The starting design is an antibody Fv that lies across a helical face of a bacterial ABM domain-containing protein and reaches the adjoining loops. All structures and binding outcomes here are computational estimates, and none has been measured.

Target: MSVLIRFSPPSLTADQYDQAVGRLNEAGVFPADGLDYEICYGSDDNLRVSQVWDTREQLDAFGARLTPILSELGINPGEPEILEVHNVIHRGERG

Starting design: VH: QVQLVQSGAEVKKPGASVKVSCKAFGYTLKYGDIHWVRQAPGQGLEWVGWINLSNGKANYAQKFQGRVTMTRDTSISTAYMELSRLRSDDTAVYYCARYYFLRSLNGIWGQGTMVTVSS VL: DIQMTQSPSSVSASVGDRVTIACRASESIGLAVNWYQQRPGKAPQLLIYAASNLASGVPSRFSGSGSGTDFTLTINSLQPEDFATYYCQQEGLDSSTFGGGTKLEIK

A model of the two together, with the target as the first chain:
Amino acid sequence: MSVLIRFSPPSLTADQYDQAVGRLNEAGVFPADGLDYEICYGSDDNLRVSQVWDTREQLDAFGARLTPILSELGINPGEPEILEVHNVIHRGERG
Amino acid sequence: QVQLVQSGAEVKKPGASVKVSCKAFGYTLKYGDIHWVRQAPGQGLEWVGWINLSNGKANYAQKFQGRVTMTRDTSISTAYMELSRLRSDDTAVYYCARYYFLRSLNGIWGQGTMVTVSS
Amino acid sequence: DIQMTQSPSSVSASVGDRVTIACRASESIGLAVNWYQQRPGKAPQLLIYAASNLASGVPSRFSGSGSGTDFTLTINSLQPEDFATYYCQQEGLDSSTFGGGTKLEIK
């Protein structure tokens, strides 16, 4: 079952996000199996991240690799919200 | 729910090897990491290493380098830890564990495998 | 490997007391500390992740703090079920290290 996760860290800057992505790439986590989208949005030190995953299992496996990276960078991951995906309409698709 | 079930207790002589299995139930395990942690009787927790189930890459605590090998067989959702050249201070309960991303669930730990090394 | 020095190794306390357990990393690890509770004969259970976040179902009398090299677990108003052994854990991408443990005993 497809899921959306919404990360709302207490604080997240563009530099921190870029460092986290760099560390994930270096560790071979990206490209992540089952990841449809990741979107980082917001401004200043209040960035948020949302992802859509094919399965909860793939999200959990990713998260286990993500958590130590965020912690090492001093990023408090907070308590993300996980929601069931009803539909996703990609660019160029009919709704 | 995911469950980790480990192989049974082992009694070994010094110099032998032991291979402990850790089978996952409740998911088809293709992704994530399995950690191995041991605890000698009356002692604290000691991290042995981990293995990534997707690619088979493993990292070991420095103390165990050269003596431990971690492998997996994704077709049967099973991870393995093999410890060689056993000595009496390797006597411990060996746990496998899968850490959840959402710490809102306590991680999934196997029941433990007692390995006794005695002459 | 990173060393995690945990203190005290044991503490004797009464129900209702406040207890503080410390953990020091050999180098800066950001927020990369988890805290576990282990009751006799049981596998460890997660209490705190990323230094200060309570795991689900963990009572609010538990709290964690610290960053960098110095970390603290605090238990406010001890309850009978809190007498157990506590471990800090550094959790990195490539490796992990547990502290030596703190046995919390009833006085």

Numbering is sequential along each chain. Heavy-chain Y27 and Y31 meet target E57 and Q58, respectively, while CDR-H3 covers target D60, G63, P80 and I82. Light-chain L31 forms a backbone hydrogen bond with target S71. This design is the first reference, the running best on which substitutions are made and judged.

Design 1 combines heavy-chain Y100->F with light-chain G92->S and L93->I, whose original residues contact target D60, P68 (faintly) and I69, respectively. The set is predicted to be beneficial and becomes the reference. F100 eases off target D60, S92 remains peripheral, and I93 adds target R65. Better packing may contribute, but no substitution is isolated.

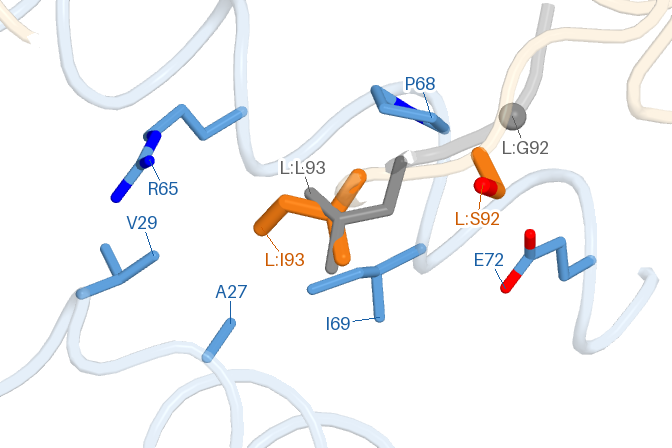
Light-chain L93->I and G92->S near target R65, P68, I69 and E72, with old side chains gray, new ones orange and target residues blue. Here and below, any dashes link polar atoms that lie close in one sampled model; the text goes by what most predictions agree on, which may be fewer bonds.

Design 2 makes heavy-chain S104->D and light-chain N53->Y, at residues grazing target R56 and N76. It is less likely to bind, by the model, and is dropped. Y53 hydrogen-bonds to target N76, but D104 has no stable contact, perhaps because nearby target D60 repels it.

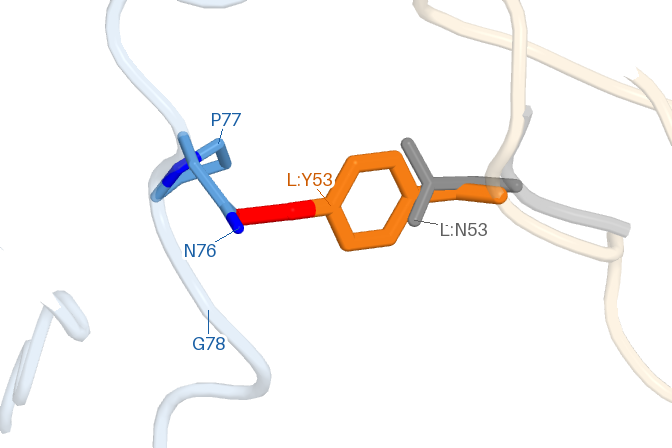
Light-chain N53->Y beside target N76, P77 and G78.

Design 3 carries heavy-chain F101->D with light-chain L31->N and Y49->N. F101 nestles among target I5, F7, D60, G63 and P80; L31 meets target S71 and G74, and Y49 brushes target T67. The combination is predicted to be strongly deleterious. No reliable binding geometry emerges, plausibly because a charge is costly in the largely nonpolar site of F101.

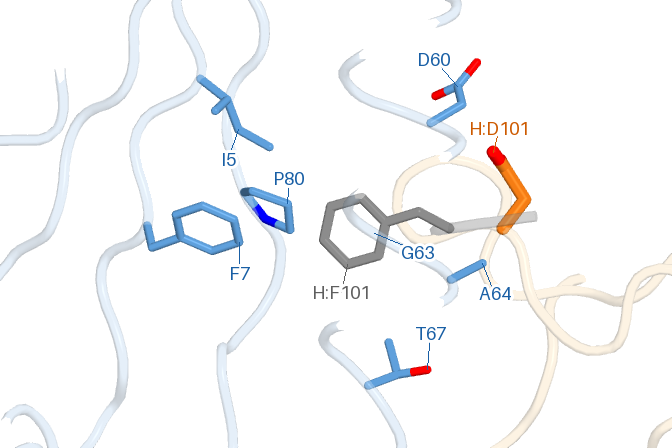
Heavy-chain F101->D with target I5, F7, D60, G63 and P80.

In design 4, heavy-chain K30->H alters a residue grazing target E57, and light-chain I29->Q one grazing target S71 and E72. By the model, binding becomes far less likely. The Fv cannot be placed confidently, which such faint contacts do not explain.

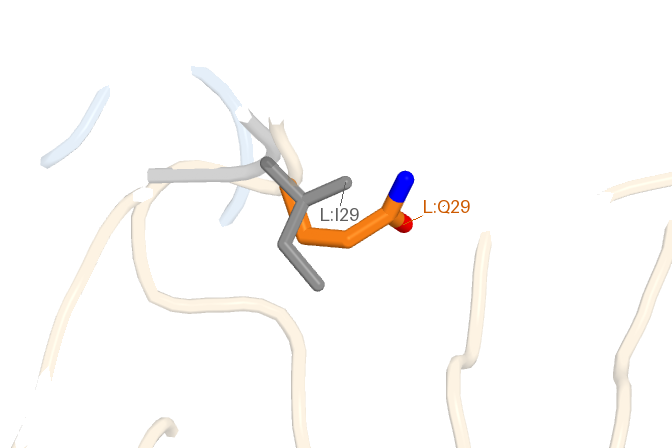
The site of light-chain I29->Q.

Design 5 pairs heavy-chain R103->K with light-chain G30->R. The old arginine skims target E79, and the glycine target S71 and E72. Predicted to be helpful, both are carried forward. K103 only brushes target R56, whereas R30 lies along target E72, L73 and G74 and hydrogen-bonds to the L73 backbone. Arginine may suit the exposed carbonyls at this helix end.

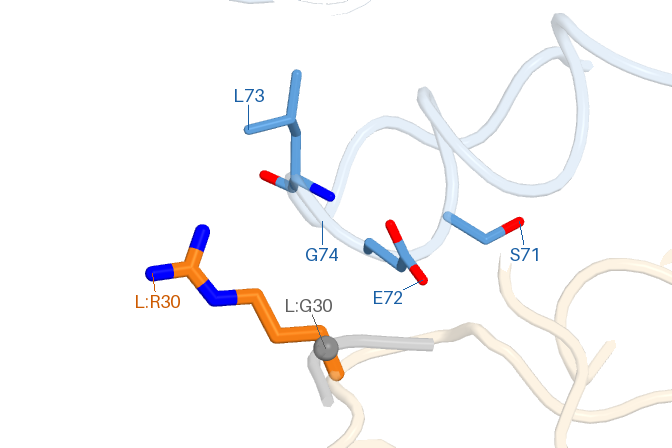
Light-chain G30->R beside target S71, E72, L73 and G74.

Design 6 introduces light-chain I29->T and I93->V. I29 lightly touches target S71 and E72, while I93 rests against target A27, R65 and I69. The pair is predicted to be very harmful and is discarded. No dependable complex forms in the model; valine may underfill its site, or I29 may be needed to shape CDR-L1.

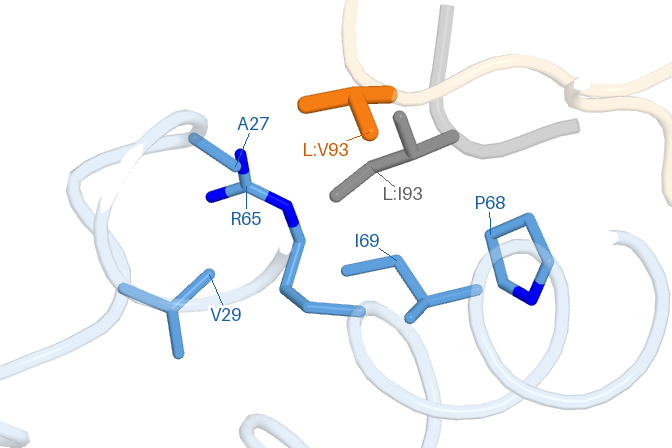
Light-chain I93->V with target A27, R65 and I69.

Design 7 makes heavy-chain S104->K, where serine hydrogen-bonds to target D60, and light-chain L54->K, which has no steady partner. The predicted effect is deleterious, so the reference stands. Neither lysine engages the target, and light-chain A50 loses target P77. Losing the serine's hydrogen bond is a plausible cost.

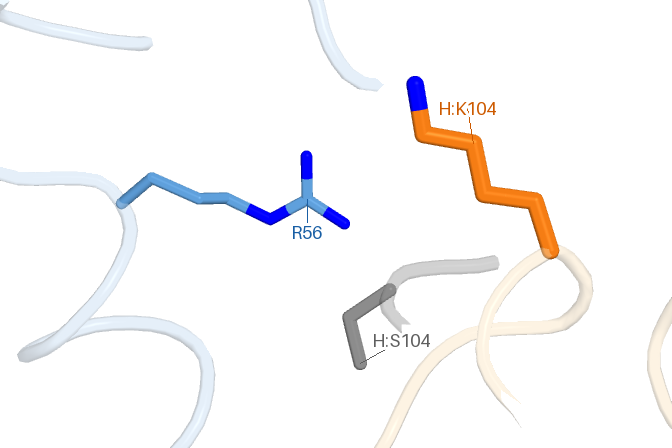
Heavy-chain S104->K near target R56, with the old binder laid onto the new pose.

Design 8 applies heavy-chain A58->T and L105->F to two residues without stable target contacts. It is more likely to bind, by the model, and becomes the reference. T58 stays clear, while F105 reaches target D60. Heavy-chain F100, L102 and S104 gain contacts with target T67, P77 and R56, respectively, although light-chain contacts with target N76 and P77 lapse. The larger ring may help seat CDR-H3.

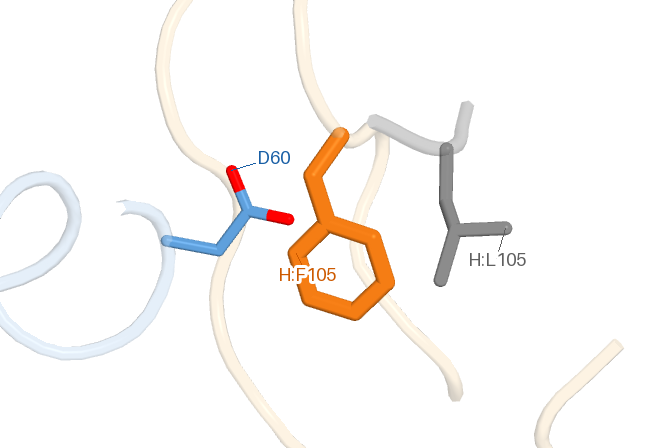
Heavy-chain L105->F beside target D60.

Design 9 combines heavy-chain Y31->T, D33->Q and K103->N. Y31 contacts target D33, E57 and Q58, hydrogen-bonding to the last, and the other two form salt bridges with target R65 and E79. The prediction is strongly deleterious. The binding mode becomes uncertain, probably reflecting the joint loss of an aromatic ring and both charge pairs.

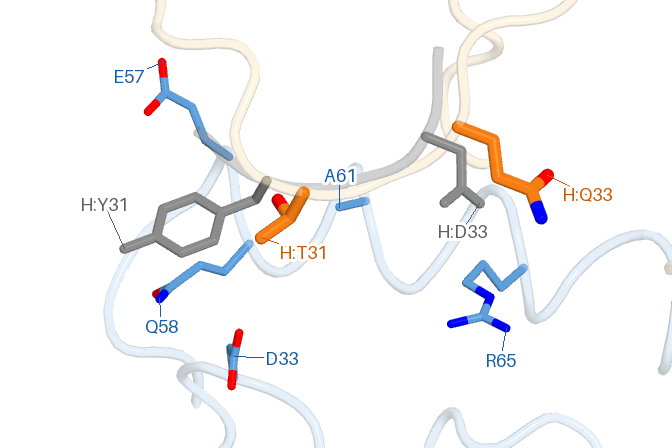
Heavy-chain Y31->T and D33->Q with target D33, E57, Q58 and R65.

Design 10 makes heavy-chain F105->L with light-chain R30->G and E91->L. These residues contact target D60, the E72 to G74 stretch and P68, respectively. The set is predicted to be harmful and is not kept. L91 retains target P68, but L105 and G30 make only glancing contacts, and heavy-chain F101 loses target I5 and L59. The reversions seem the likelier cause.

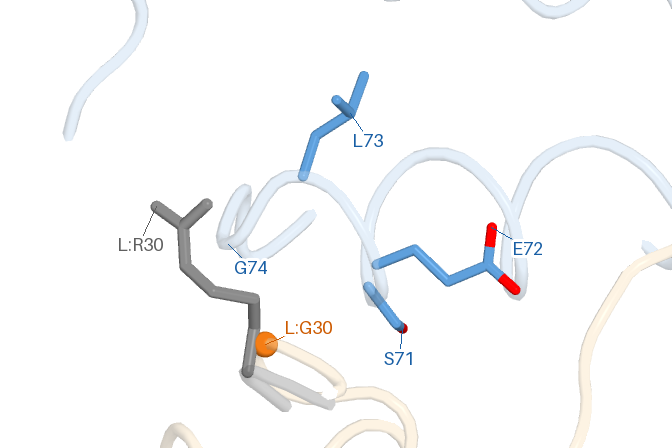
Light-chain R30->G beside target S71, E72, L73 and G74.

Design 11 joins heavy-chain Y31->L, at the contact with target D33, E57 and Q58, to light-chain A50->L, which skims target S71. The model makes binding much less likely and finds no convincing placement. Leucine cannot supply the tyrosine's hydrogen bond, and added bulk at light-chain position 50 could also interfere.

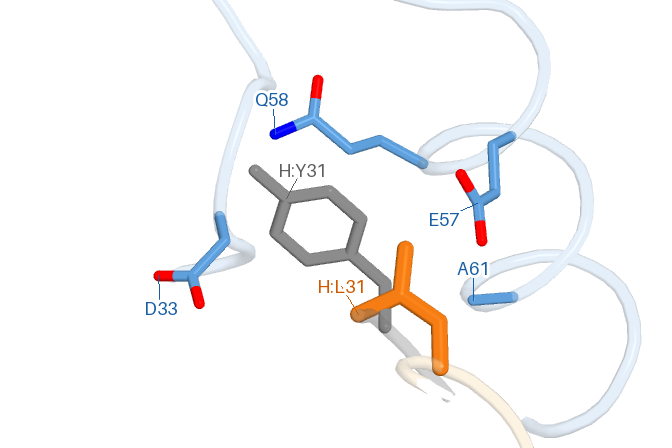
Heavy-chain Y31->L with target D33, E57, Q58 and A61.

Design 12 carries heavy-chain D33->W with light-chain S92->K and I93->W. The aspartate pairs with target R65, S92 grazes target P68 and E72, and I93 meets target A27 and R65. Together they are predicted to be severely harmful. The complex is unresolved, possibly because two tryptophans crowd target R65 while its salt bridge is removed.

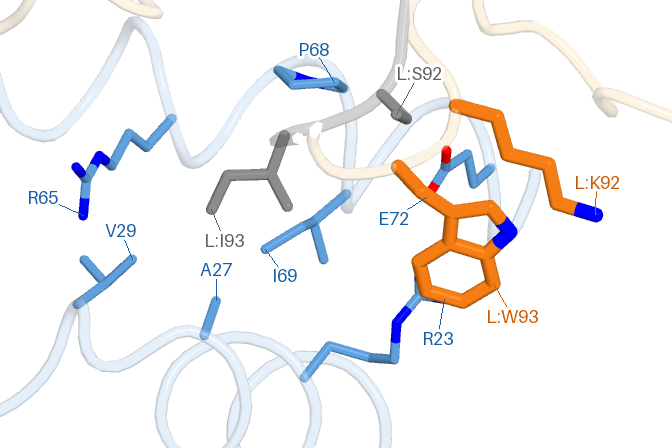
Light-chain I93->W and S92->K near target A27, R65, P68 and E72, with the variant laid onto the earlier pose.

Design 13 introduces heavy-chain Y27->R, G32->V and S54->T. Y27 leans on target E57, while the others brush target A61 and D33. A strongly deleterious effect is predicted, with no trustworthy pose. Lost aromatic packing or strain from replacing glycine could be responsible.

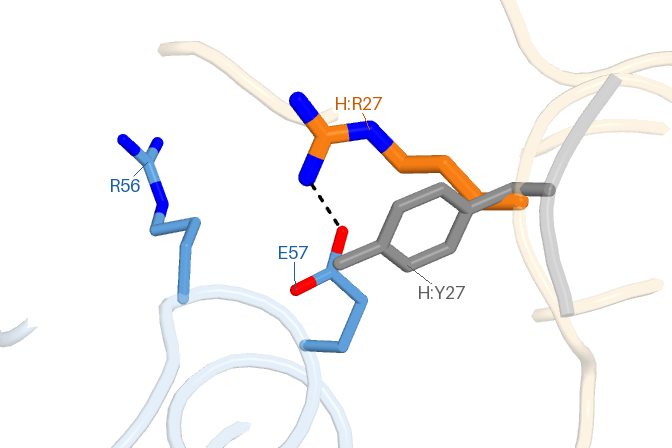
Heavy-chain Y27->R near target R56 and E57.

Design 14 makes heavy-chain Y31->R with light-chain I29->L and A32->G. Y31 holds target D33, E57 and Q58, I29 skims target S71 and E72, and A32 sits against target S71. This design is far less likely to bind, by the model, and lacks a settled orientation. The result fits a preference for tyrosine at heavy-chain position 31, although accompanying substitutions confound each comparison.

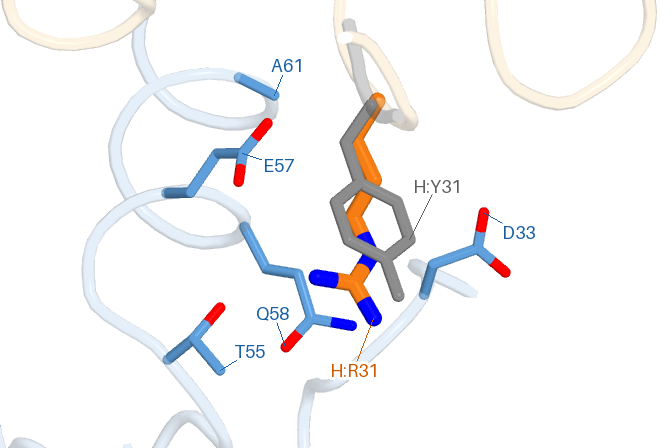
Heavy-chain Y31->R near target D33, E57 and Q58, with the variant laid onto the earlier pose.

Design 15 pairs heavy-chain F101->I and S104->T. F101 contacts target I5, F7, L59, D60 and G63, and S104 hydrogen-bonds to target R56 and D60. The pair is predicted to be highly deleterious. I101 reaches only target G63 and A64, and T104 meets target R56 and I82 without those hydrogen bonds. Heavy-chain L102 shifts toward the vacated site, and heavy-chain K103 loses its salt bridge, suggesting that the branched residues rearrange the loop.

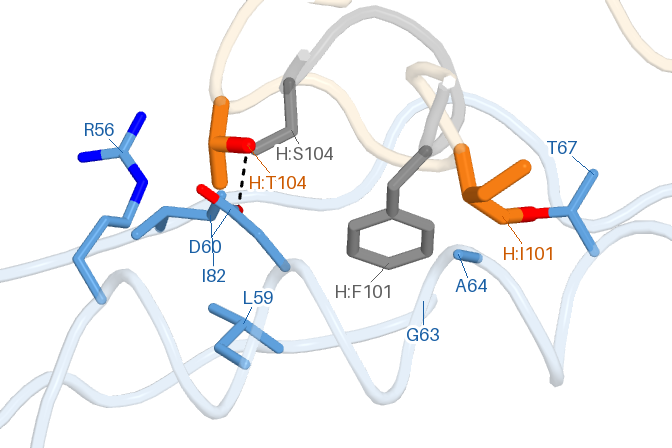
Heavy-chain F101->I and S104->T with target R56, D60, G63, A64 and I82.

Design 16 applies light-chain R30->G and N53->S, where R30 engages target E72 to G74 and N53 grazes target N76. The change is predicted to be harmful, leaving the reference in place. G30 merely skims target S71 and E72, and S53 has no stable partner. As in design 10, losing the arginine's hydrogen bond to the target backbone probably contributes.

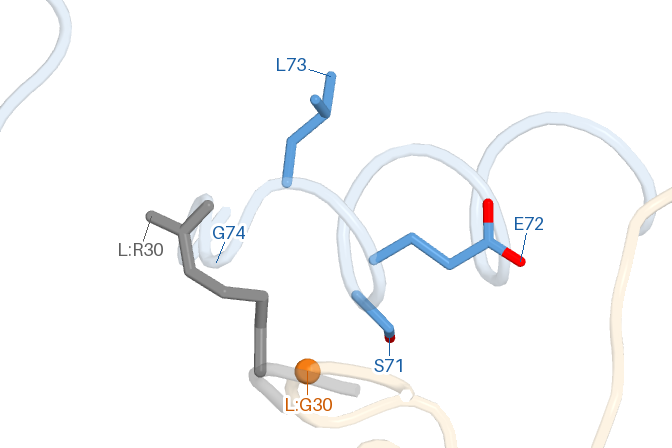
Light-chain R30->G with target S71 through G74.

Design 17 combines heavy-chain R98->K, at a residue with no steady target contact, and light-chain S92->Q, at one brushing target P68 and E72. By the model, binding is much less likely. K98 stays clear and Q92 reaches target E72, but heavy-chain Y31, S104 and F105 each lose an interaction. R98 may support the shape of CDR-H3, or the longer glutamine may displace the Fv.

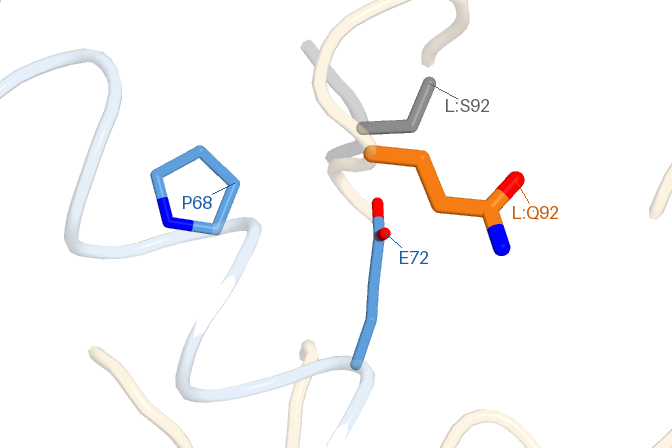
Light-chain S92->Q beside target P68 and E72.

Design 8 is the best overall and is predicted to be far more likely to bind than the start, with moderate confidence in its interface. It carries heavy-chain A58->T, Y100->F, R103->K and L105->F, and light-chain G30->R, G92->S and L93->I.

Final design: VH: QVQLVQSGAEVKKPGASVKVSCKAFGYTLKYGDIHWVRQAPGQGLEWVGWINLSNGKTNYAQKFQGRVTMTRDTSISTAYMELSRLRSDDTAVYYCARYFFLKSFNGIWGQGTMVTVSS VL: DIQMTQSPSSVSASVGDRVTIACRASESIRLAVNWYQQRPGKAPQLLIYAASNLASGVPSRFSGSGSGTDFTLTINSLQPEDFATYYCQQESIDSSTFGGGTKLEIK

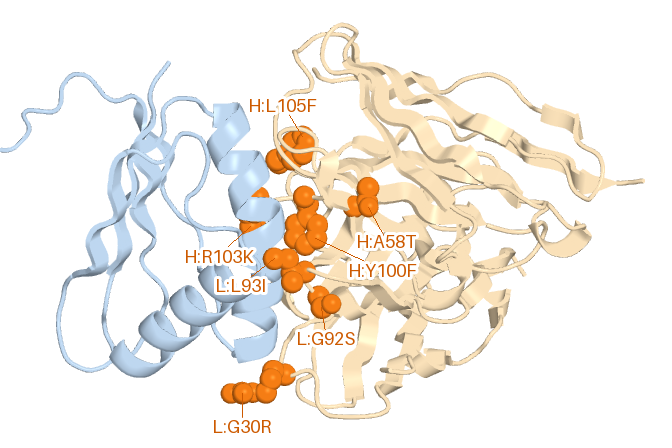
The final complex, with the target pale blue, the binder pale orange and side chains that differ from the start as orange spheres.

Because substitutions always come in groups, preferences at single positions are inferences. At the centre, the predictions favor aromatic side chains: heavy-chain F101 in the nonpolar patch of target I5, F7 and L59, flanked by heavy-chain F100 on target T67 and F105 on target D60. Heavy-chain L102 adds nonpolar cover over target P77 and P80, and heavy-chain Y27 and Y31 lie against target E57 and Q58.

Around this core, the predictions favor matched polar groups: acidic heavy-chain D33 opposite target R65, basic heavy-chain K103 opposite target E79, and small heavy-chain S104 hydrogen-bonding to target R56 and D60. They also favor light-chain R30 at the helix end near target L73, light-chain L31 and A32 against target S71, and light-chain I93 against target A27 and R65. They disfavor designs that put a charge at heavy-chain 101 or 104, remove the interface tyrosines or salt bridges, or add bulk around target R65. Even conservative substitutions at light-chain I29 and heavy-chain R98, which have little or no target contact, accompany large predicted losses.